Q: An arginine on one of the target's helices meets both a pair of threonines and a tryptophan from an 88-residue minibinder. The target is the Rhodobacterales protein required for attachment to host cells.

Target sequence: MKPVKTLILLASESRLRLCANAGVGKGVDEIAVRTIEEFDDISRRYADAPGQQRAAPGMAGHEFERPTSERRQKREDFATHVLEVTTEAFEAGGYDRLLIAAPPAMLGALRDEMSEKLKSVLLADLDKDLTKLPLADLPGHLEDIIAL

Starting binder: MSLKEKVYAVFARYEKQGYRIKLINVSDTTIVFRIAKGNYYEVGNVWYSSKKKKWQYAIKGEPLQKSFDPLVLVDKLLKKLIKKLEAQ

Predicted complex (target, then binder):
């Protein structure tokens, strides 16, 4: 029986880490780390708001709604890029399954943008930000899902 | 009854049949569980899509399953995973 290969996406609202498990007892290898600043369209779009130029004092109630909407749009844009990178790695590496860990809002954005193909191979998702964990600590967070 | 308690109530039916089921995660948008028989296990994942406003699960080679009621999906998914366990 061939070992099951799992691609592990760890994401936050600003960072992605792609990790791989090649089968039971094979541990975890890191294959990619990217940050939101590396995506030119996002950097260009949101760099046009330098400092607090959007904080209009007379718009208190609207100010809350506008930052929330812009934060959501930035998150959705990043989620699209994260999924493009993930899809490319999944196909190139011949993985059988995908596992995703991300904080709730980012996980929601990833779920909303995921293709039917990726959904069909989704082993599990976790609503936790694991992007800052040392690689050596990752198995303890995934042990109920994947035998690493 | 909380979602967690309702999910455990669904599990109970299959635990009476001899399957071991562990709830790995439950939140407003996520239900992840493991079902085992002997040395074999399967992982179930039922998630909420805010865009579709429905809960979902997917199995490779089958159409995406959707429902407003996550417990319906947990029950259906358990039946699918049990078939996989019994084919071991």
């Amino acid at each position: 029986m061939k070992p099951v290969k799992t691609l592990i996406l760890l994401a936050s609202e600003s960072r992605l880490r792609l990790c791989a498990n090649a089968g039971v007892g094979k541990g975890v290898d890191e294959i990619a780390v990217r940050t939101i600043e590396e995506f030119d369209d996002i950097s260009r779009r949101y760099a046009d708001a330098p400092g607090q130029q959007r904080a209009a004092p007379g718009m208190a109630g609207h100010e809350f709604e506008r930052p929330t909407s812009e934060r959501r749009q930035k998150r959705e844009d990043f989620a699209t890029h994260v999924l493009e990178v993930t899809t490319e790695a999944f196909e190139a590496g011949g993985y059988d399954r995908l596992l995703i860990a991300a904080p709730p809002a980012m996980l929601g954005a990833l779920r909303d943008e995921m293709s039917e193909k990726l959904k069909s191979v989704l082993l599990a998702d976790l609503d936790k930000d694991l992007t800052k964990l040392p690689l050596a600590d990752l198995p303890g967070h995934l042990e109920d899902i994947i035998a690493l | 009854m909380s979602l967690k308690e309702k999910v455990y109530a669904v599990f109970a039916r299959y635990e009476k049949q001899g399957y071991r089921i562990k709830l790995i995660n439950v939140s407003d948008t996520t239900i992840v569980f493991r079902i085992a028989k002997g040395n074999y296990y399967e992982v179930g994942n039922v998630w909420y899509s805010s865009k579709k406003k429905k809960w979902q699960y997917a199995i490779k080679g089958e159409p995406l399953q959707k429902s407003f009621d996550p417990l319906v999906l947990v029950d259906k998914l358990l039946k699918k995973l049990i078939k996989k366990l019994e084919a071991q």

How do the two fit together?

A: All the structures and outcomes here are computed predictions, and none has been confirmed by experiment. That arginine, Arg111, hydrogen-bonds to binder Thr29 and Thr30, while binder Trp47 rests against it and target Lys119 and Leu122. Binder residues 49 to 51 gather around target Asp112, and binder Asn25 and Ser27 hydrogen-bond to target Asp127. Binder Lys22, Ile24, Arg34, Tyr41 and Val43 meet a helical patch formed by target Asp144 and Ile145.

Q: Does Ser49Val in the binder improve binding to the target?

A: Yes, it is predicted to. Ser49, on the binder's third strand, hydrogen-bonds to target Asp112. Valine gives up that bond and rests against target Arg111, while the backbone of binder Ser50 gains a hydrogen bond to Asp112. Valine suits strands, so it may help position the adjoining loop. The mutation is carried forward.

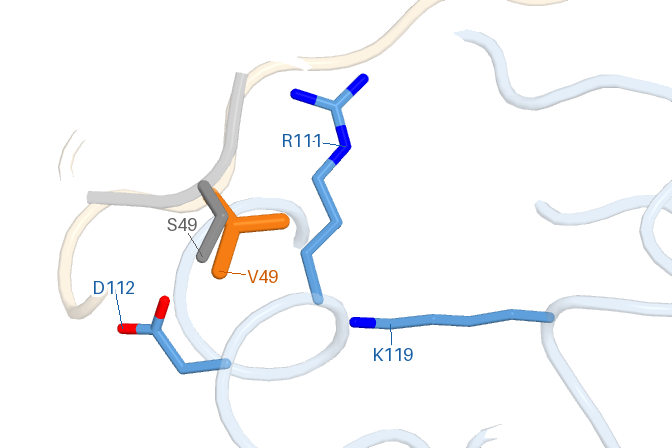
Ser49Val, with the old side chain in gray, the new one in orange, and target Arg111, Asp112 and Lys119 in blue. In every panel, a dashed line is a polar contact in that particular model; some don't hold up in repeat predictions, and the text doesn't count them.

Q: Is Arg34Tyr favorable or unfavorable for binding?

A: Strongly unfavorable, by prediction. Arg34, on the binder's second strand, hydrogen-bonds to the backbone of target Asp144. With tyrosine, the binder cannot be placed reliably on the target, so there are no new contacts to interpret. A rigid ring may be a poor substitute for arginine's flexible reach. Arg34 stays.

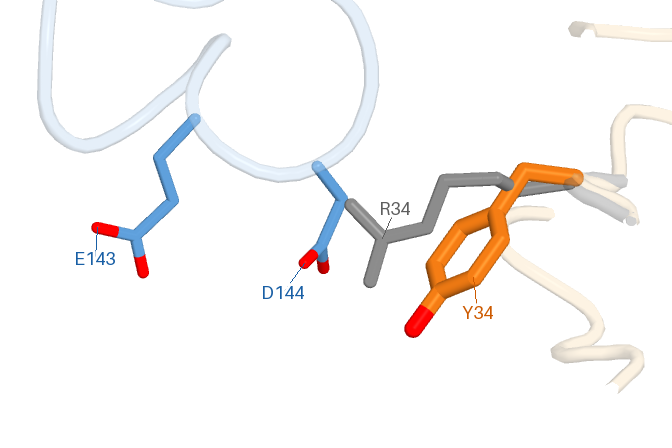
Arg34Tyr, laid onto the earlier design's pose, with target Glu143 and Asp144.

Q: Would the Ile59Gln variant outcompete the best design so far for the target?

A: Plausibly not; they look evenly matched in the predictions. Both side chains at this binder loop position only graze target Ser120, so a change from hydrophobic to polar probably has little to act on. Ile59 is kept.

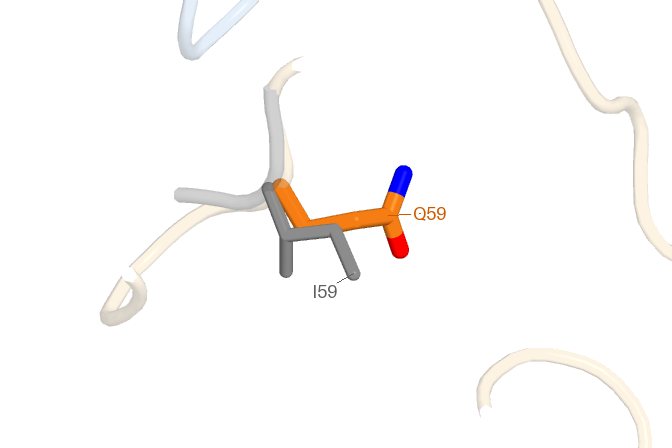
Ile59Gln, with no target residue close enough to be drawn.

Q: Would the Arg34His variant bind less well than the best design so far?

A: Yes, it is expected to bind less well. Histidine loses the hydrogen bond to the backbone of target Asp144 and makes only glancing contact with that residue. Both rings fare worse than arginine, which suggests that this position prefers a long, positively charged hydrogen-bond donor. Arg34 again stays.

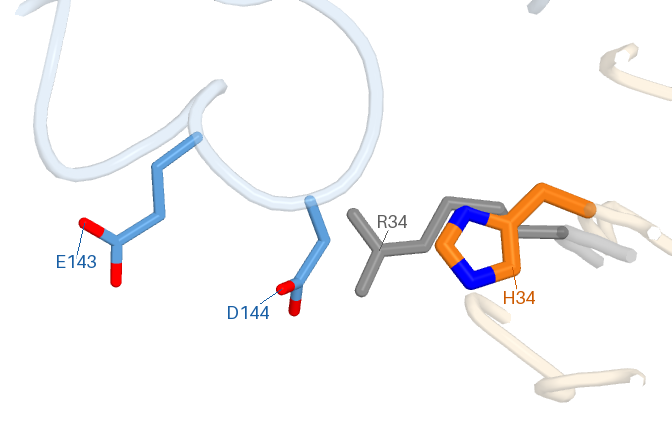
Arg34His, shown with target Glu143 and Asp144.

Q: True or false: with Asn25Ala, the binder no longer binds as well as the best design so far.

A: False; it is predicted to bind better. Asn25, on the binder's first strand, hydrogen-bonds to target Asp127, whereas alanine just brushes target Leu126. The contacts alone do not explain the gain. A polar group must shed water to enter an interface, and perhaps this bond does not repay that cost. Ala25 is carried forward with Val49.

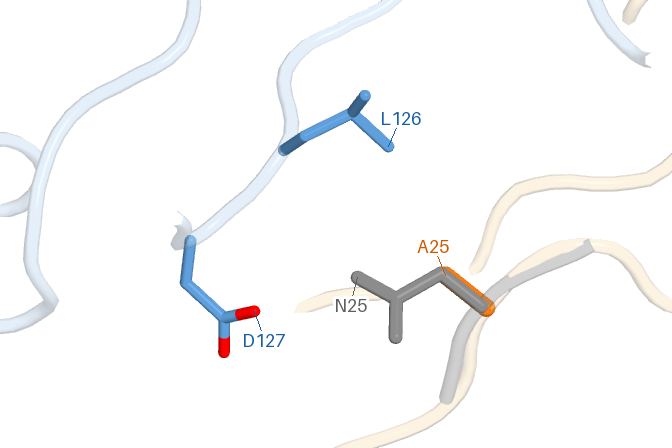
Asn25Ala, shown with target Leu126 and Asp127.

Q: Does Lys66Glu disrupt the binder's association with the target?

A: No, the modelled association is promoted. Neither residue at this position on the binder's fifth strand holds a lasting contact with the target, and binder Leu64 loses its contact with target Lys119. None of that accounts for the improvement, though the charge reversal might act at a distance or through the binder's own fold. Glu66 joins Ala25 and Val49 in the best design so far.

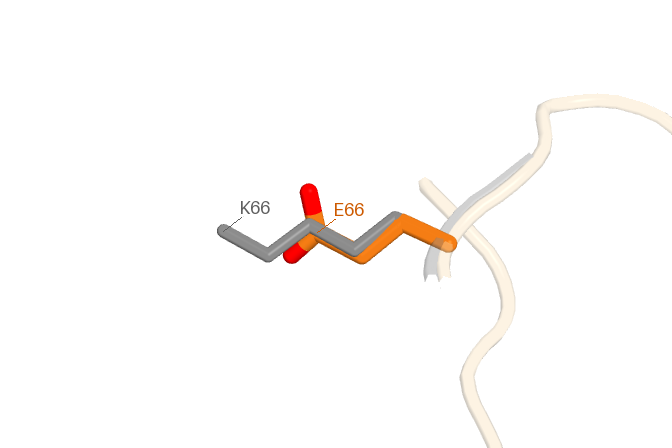
Lys66Glu, with no target residue near enough to appear.

Q: Does Trp47Tyr improve binding?

A: No, the computed effect is roughly neutral. From the binder's third strand, tryptophan lies against target Arg111, Lys119 and Leu122. Tyrosine loses Leu122 but keeps the others, so a smaller aromatic face seems sufficient for the long arginine and lysine side chains. Trp47 is retained.

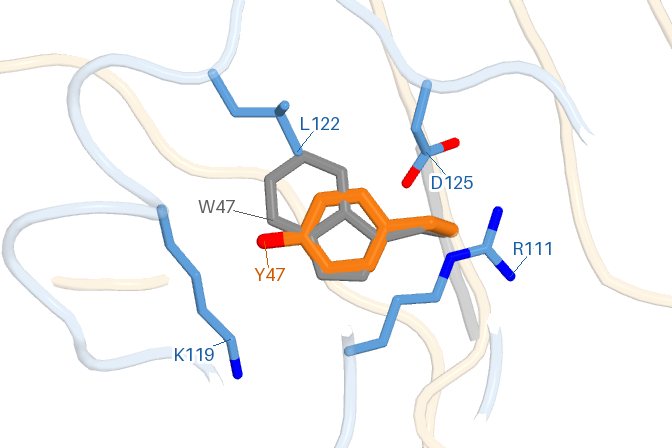
Trp47Tyr, shown with target Arg111, Lys119, Leu122 and Asp125.

Q: Would you call Lys51His favorable or unfavorable?

A: Unfavorable, by a large predicted margin. Lys51, in a binder loop, sits against target Asp112, hydrogen-bonds to it through the binder backbone, and forms a salt bridge with target Glu113. Histidine still touches and hydrogen-bonds to Asp112, but the backbone bond and salt bridge disappear. New hydrogen bonds from binder Asn45 to target Asp125 and binder Ser50 to Asp112 do not compensate. Short and mostly uncharged, histidine probably suits this acidic patch poorly. Lys51 stays.

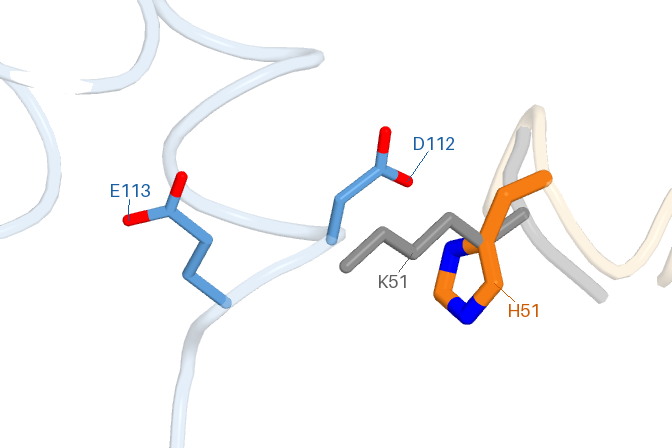
Lys51His, shown with target Asp112 and Glu113.

Q: Would the Ala58Tyr variant outcompete the best design so far?

A: No, it is predicted to lose heavily. Ala58, in a binder loop, nestles against target Lys119. Tyrosine extends the contact to target Ser120, but the hydrogen bond between the backbones of binder Lys60 and that serine is lost. The bulky ring may wedge the chains apart, and Ala58 is kept.

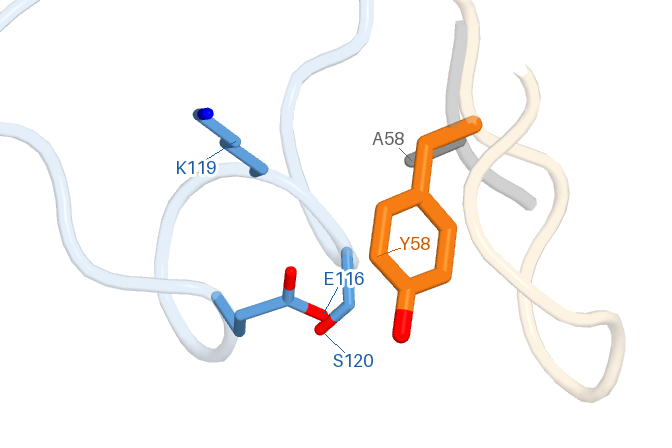
Ala58Tyr, shown with target Glu116, Lys119 and Ser120.

Q: Would the Lys51Arg variant bind less well than the best design so far?

A: No, it is expected to bind about as well. Arginine preserves lysine's contacts, including the backbone hydrogen bond to target Asp112 and the salt bridge with target Glu113. It adds a hydrogen bond to the backbone of Asp112, without evident benefit. Set beside histidine, this suggests that length and positive charge are what matter. The design keeps lysine.

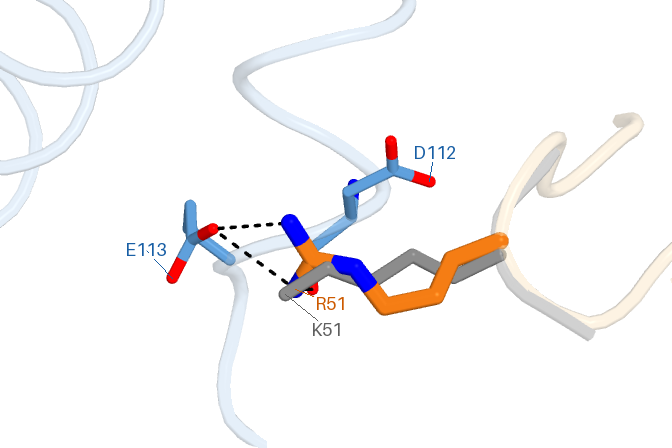
Lys51Arg, shown with target Asp112 and Glu113.

Q: True or false: with Ala58Ser, the binder no longer holds the target as well as the best design so far.

A: False; it is predicted to bind just as well. Serine sits against target Lys119 as alanine does. Given the result with tyrosine, size appears to matter more here than polarity. Ala58 remains.

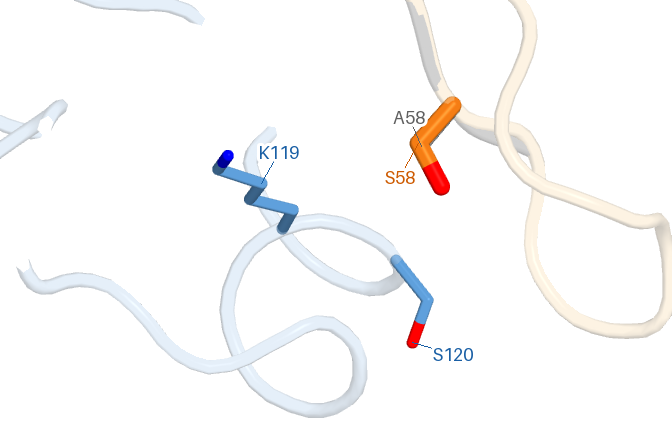
Ala58Ser, shown with target Lys119 and Ser120.

Q: Does Val43Tyr disrupt association with the target?

A: Yes, the modelled association is severely disrupted. Val43, on the binder's third strand, fits against the hydrophobic target residues Leu123 and Ile145. Tyrosine keeps those contacts and hydrogen-bonds to the backbone of Ile145, while binder Ser50 gains a bond to target Asp112. However, binder Ile24 loses contact with target Asp144, and binder Ser27 loses its bond to target Asp127. The larger ring may push the binder's first strand away from the target. Val43 stays.

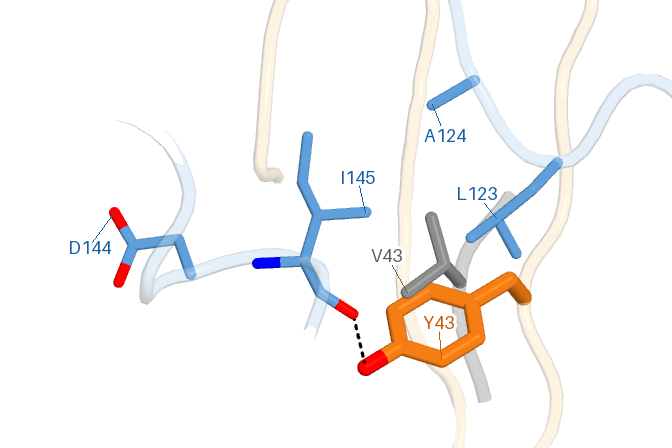
Val43Tyr, shown with target Leu123, Ala124, Asp144 and Ile145.

Q: Does Val49Lys improve binding?

A: No, it makes predicted binding far worse. In the best design so far, Val49 only skims target Arg111, Asp112 and Lys119. Lysine presses against Asp112 but brings its positive charge close to that of Lys119. Binder Ser50 and Lys51 lose their backbone hydrogen bonds to Asp112, although Ser50 gains a side-chain bond to it, and binder Leu64 parts from target Glu116. Repulsion and extra length plausibly unsettle the neighboring loop. Val49 is kept.

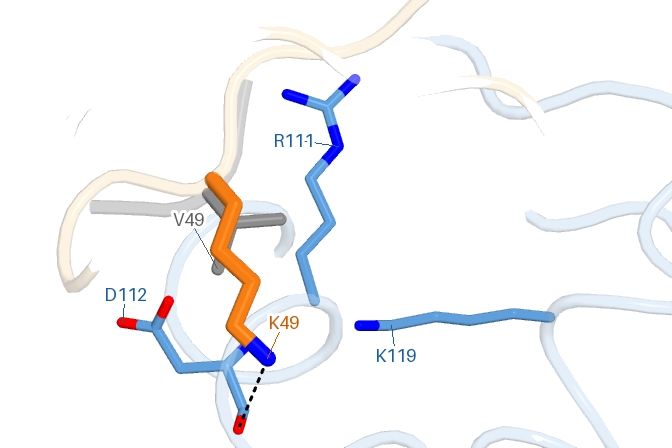
Val49Lys, shown with target Arg111, Asp112 and Lys119.

Q: Is Lys60Thr favorable or unfavorable for binding?

A: Neither; it looks neutral in the predictions. This binder loop residue hydrogen-bonds to target Ser120 from backbone to backbone. Threonine preserves that link and adds a side-chain bond to the serine's backbone. The main chain seems to do the work with either residue, and Lys60 remains.

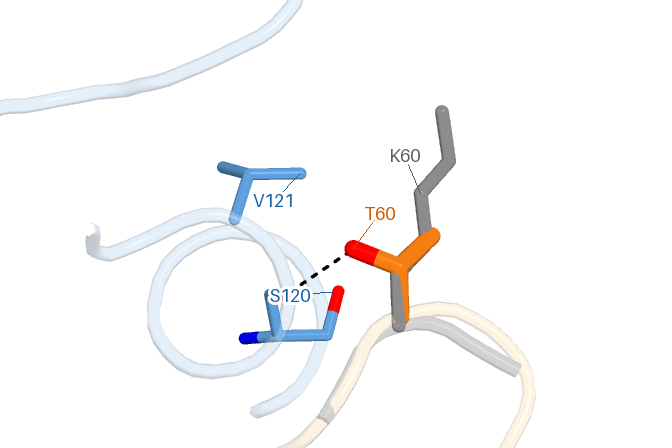
Lys60Thr, shown with target Ser120 and Val121.

Q: Would the Gln56Glu variant outcompete the best design so far?

A: Plausibly not; their computed binding is about even. On the binder's fourth strand, glutamine's hydrogen bond to target Lys119 becomes a salt bridge with glutamate. Binder Lys52 also comes close to Lys119, and repulsion between the lysines may offset any gain. Gln56 is retained.

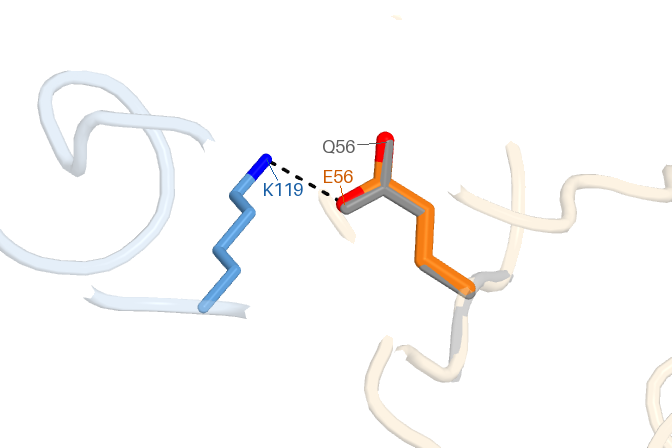
Gln56Glu, shown with target Lys119.

Q: Would the Ser27Met variant bind less well than the best design so far?

A: Yes, far less well, according to the prediction. Ser27, on the binder's first strand, hydrogen-bonds to target Asp127. Methionine lies against the aspartate but has no hydroxyl to offer it. Putting a longer, nonpolar side chain beside that charge is the likely cost. Ser27 stays.

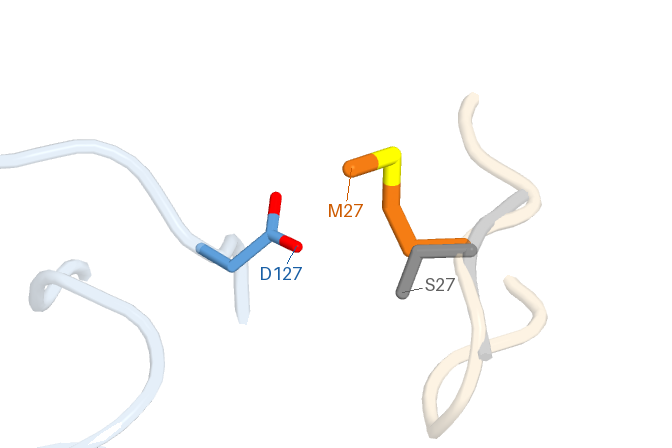
Ser27Met, shown with target Asp127.

Q: Which design comes out best overall?

A: The variant combining Asn25Ala, Ser49Val and Lys66Glu. Its predicted binding is far better than that of the starting design, and its interface is modelled with confidence.

Its sequence is: MSLKEKVYAVFARYEKQGYRIKLIAVSDTTIVFRIAKGNYYEVGNVWYVSKKKKWQYAIKGEPLQESFDPLVLVDKLLKKLIKKLEAQ

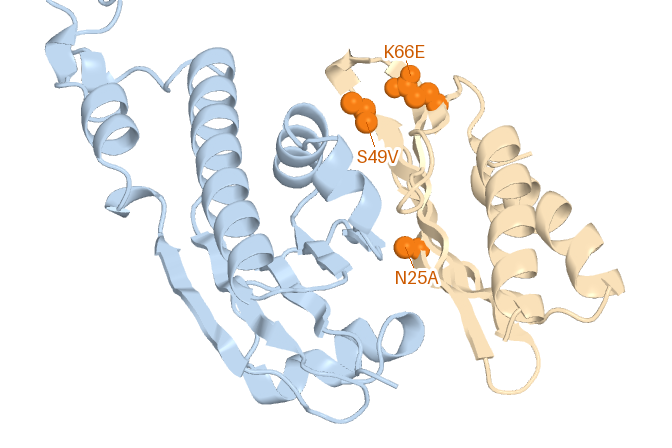
The whole final complex, with the target in pale blue, the binder in pale orange, and the side chains that differ from the start as orange spheres.

Q: What does this target want from a binder?

A: Around target Arg111 and Lys119, the predictions favor an aromatic residue at binder position 47, either tryptophan or tyrosine, and valine over serine or lysine at 49. Binder Thr29 and Thr30 also hold Arg111, though no variant tests them. Target Asp112 takes backbone hydrogen bonds from binder positions 50 and 51, and lysine or arginine at 51 reaches target Glu113. A small residue at binder 58 appears to leave room for the backbone link between binder 60 and target Ser120.

Elsewhere, they favor a compact hydrophobic residue at binder 43 against target Leu123 and Ile145, a small hydrogen-bond donor at binder 27 for target Asp127, and alanine over asparagine at binder 25. Binder Lys22 and Ile24, also untested, remain against target Asp144. Arginine is preferred at binder 34 and glutamate at 66, although neither has a steady target contact in the final complex.

The predictions argue against tyrosine at binder 34, 43 or 58, histidine at 34 or 51, lysine at 49 and methionine at 27. On this surface, they favor side chains that fit the available space and preserve the surrounding hydrogen bonds over larger ones that add a contact at their neighbors' expense.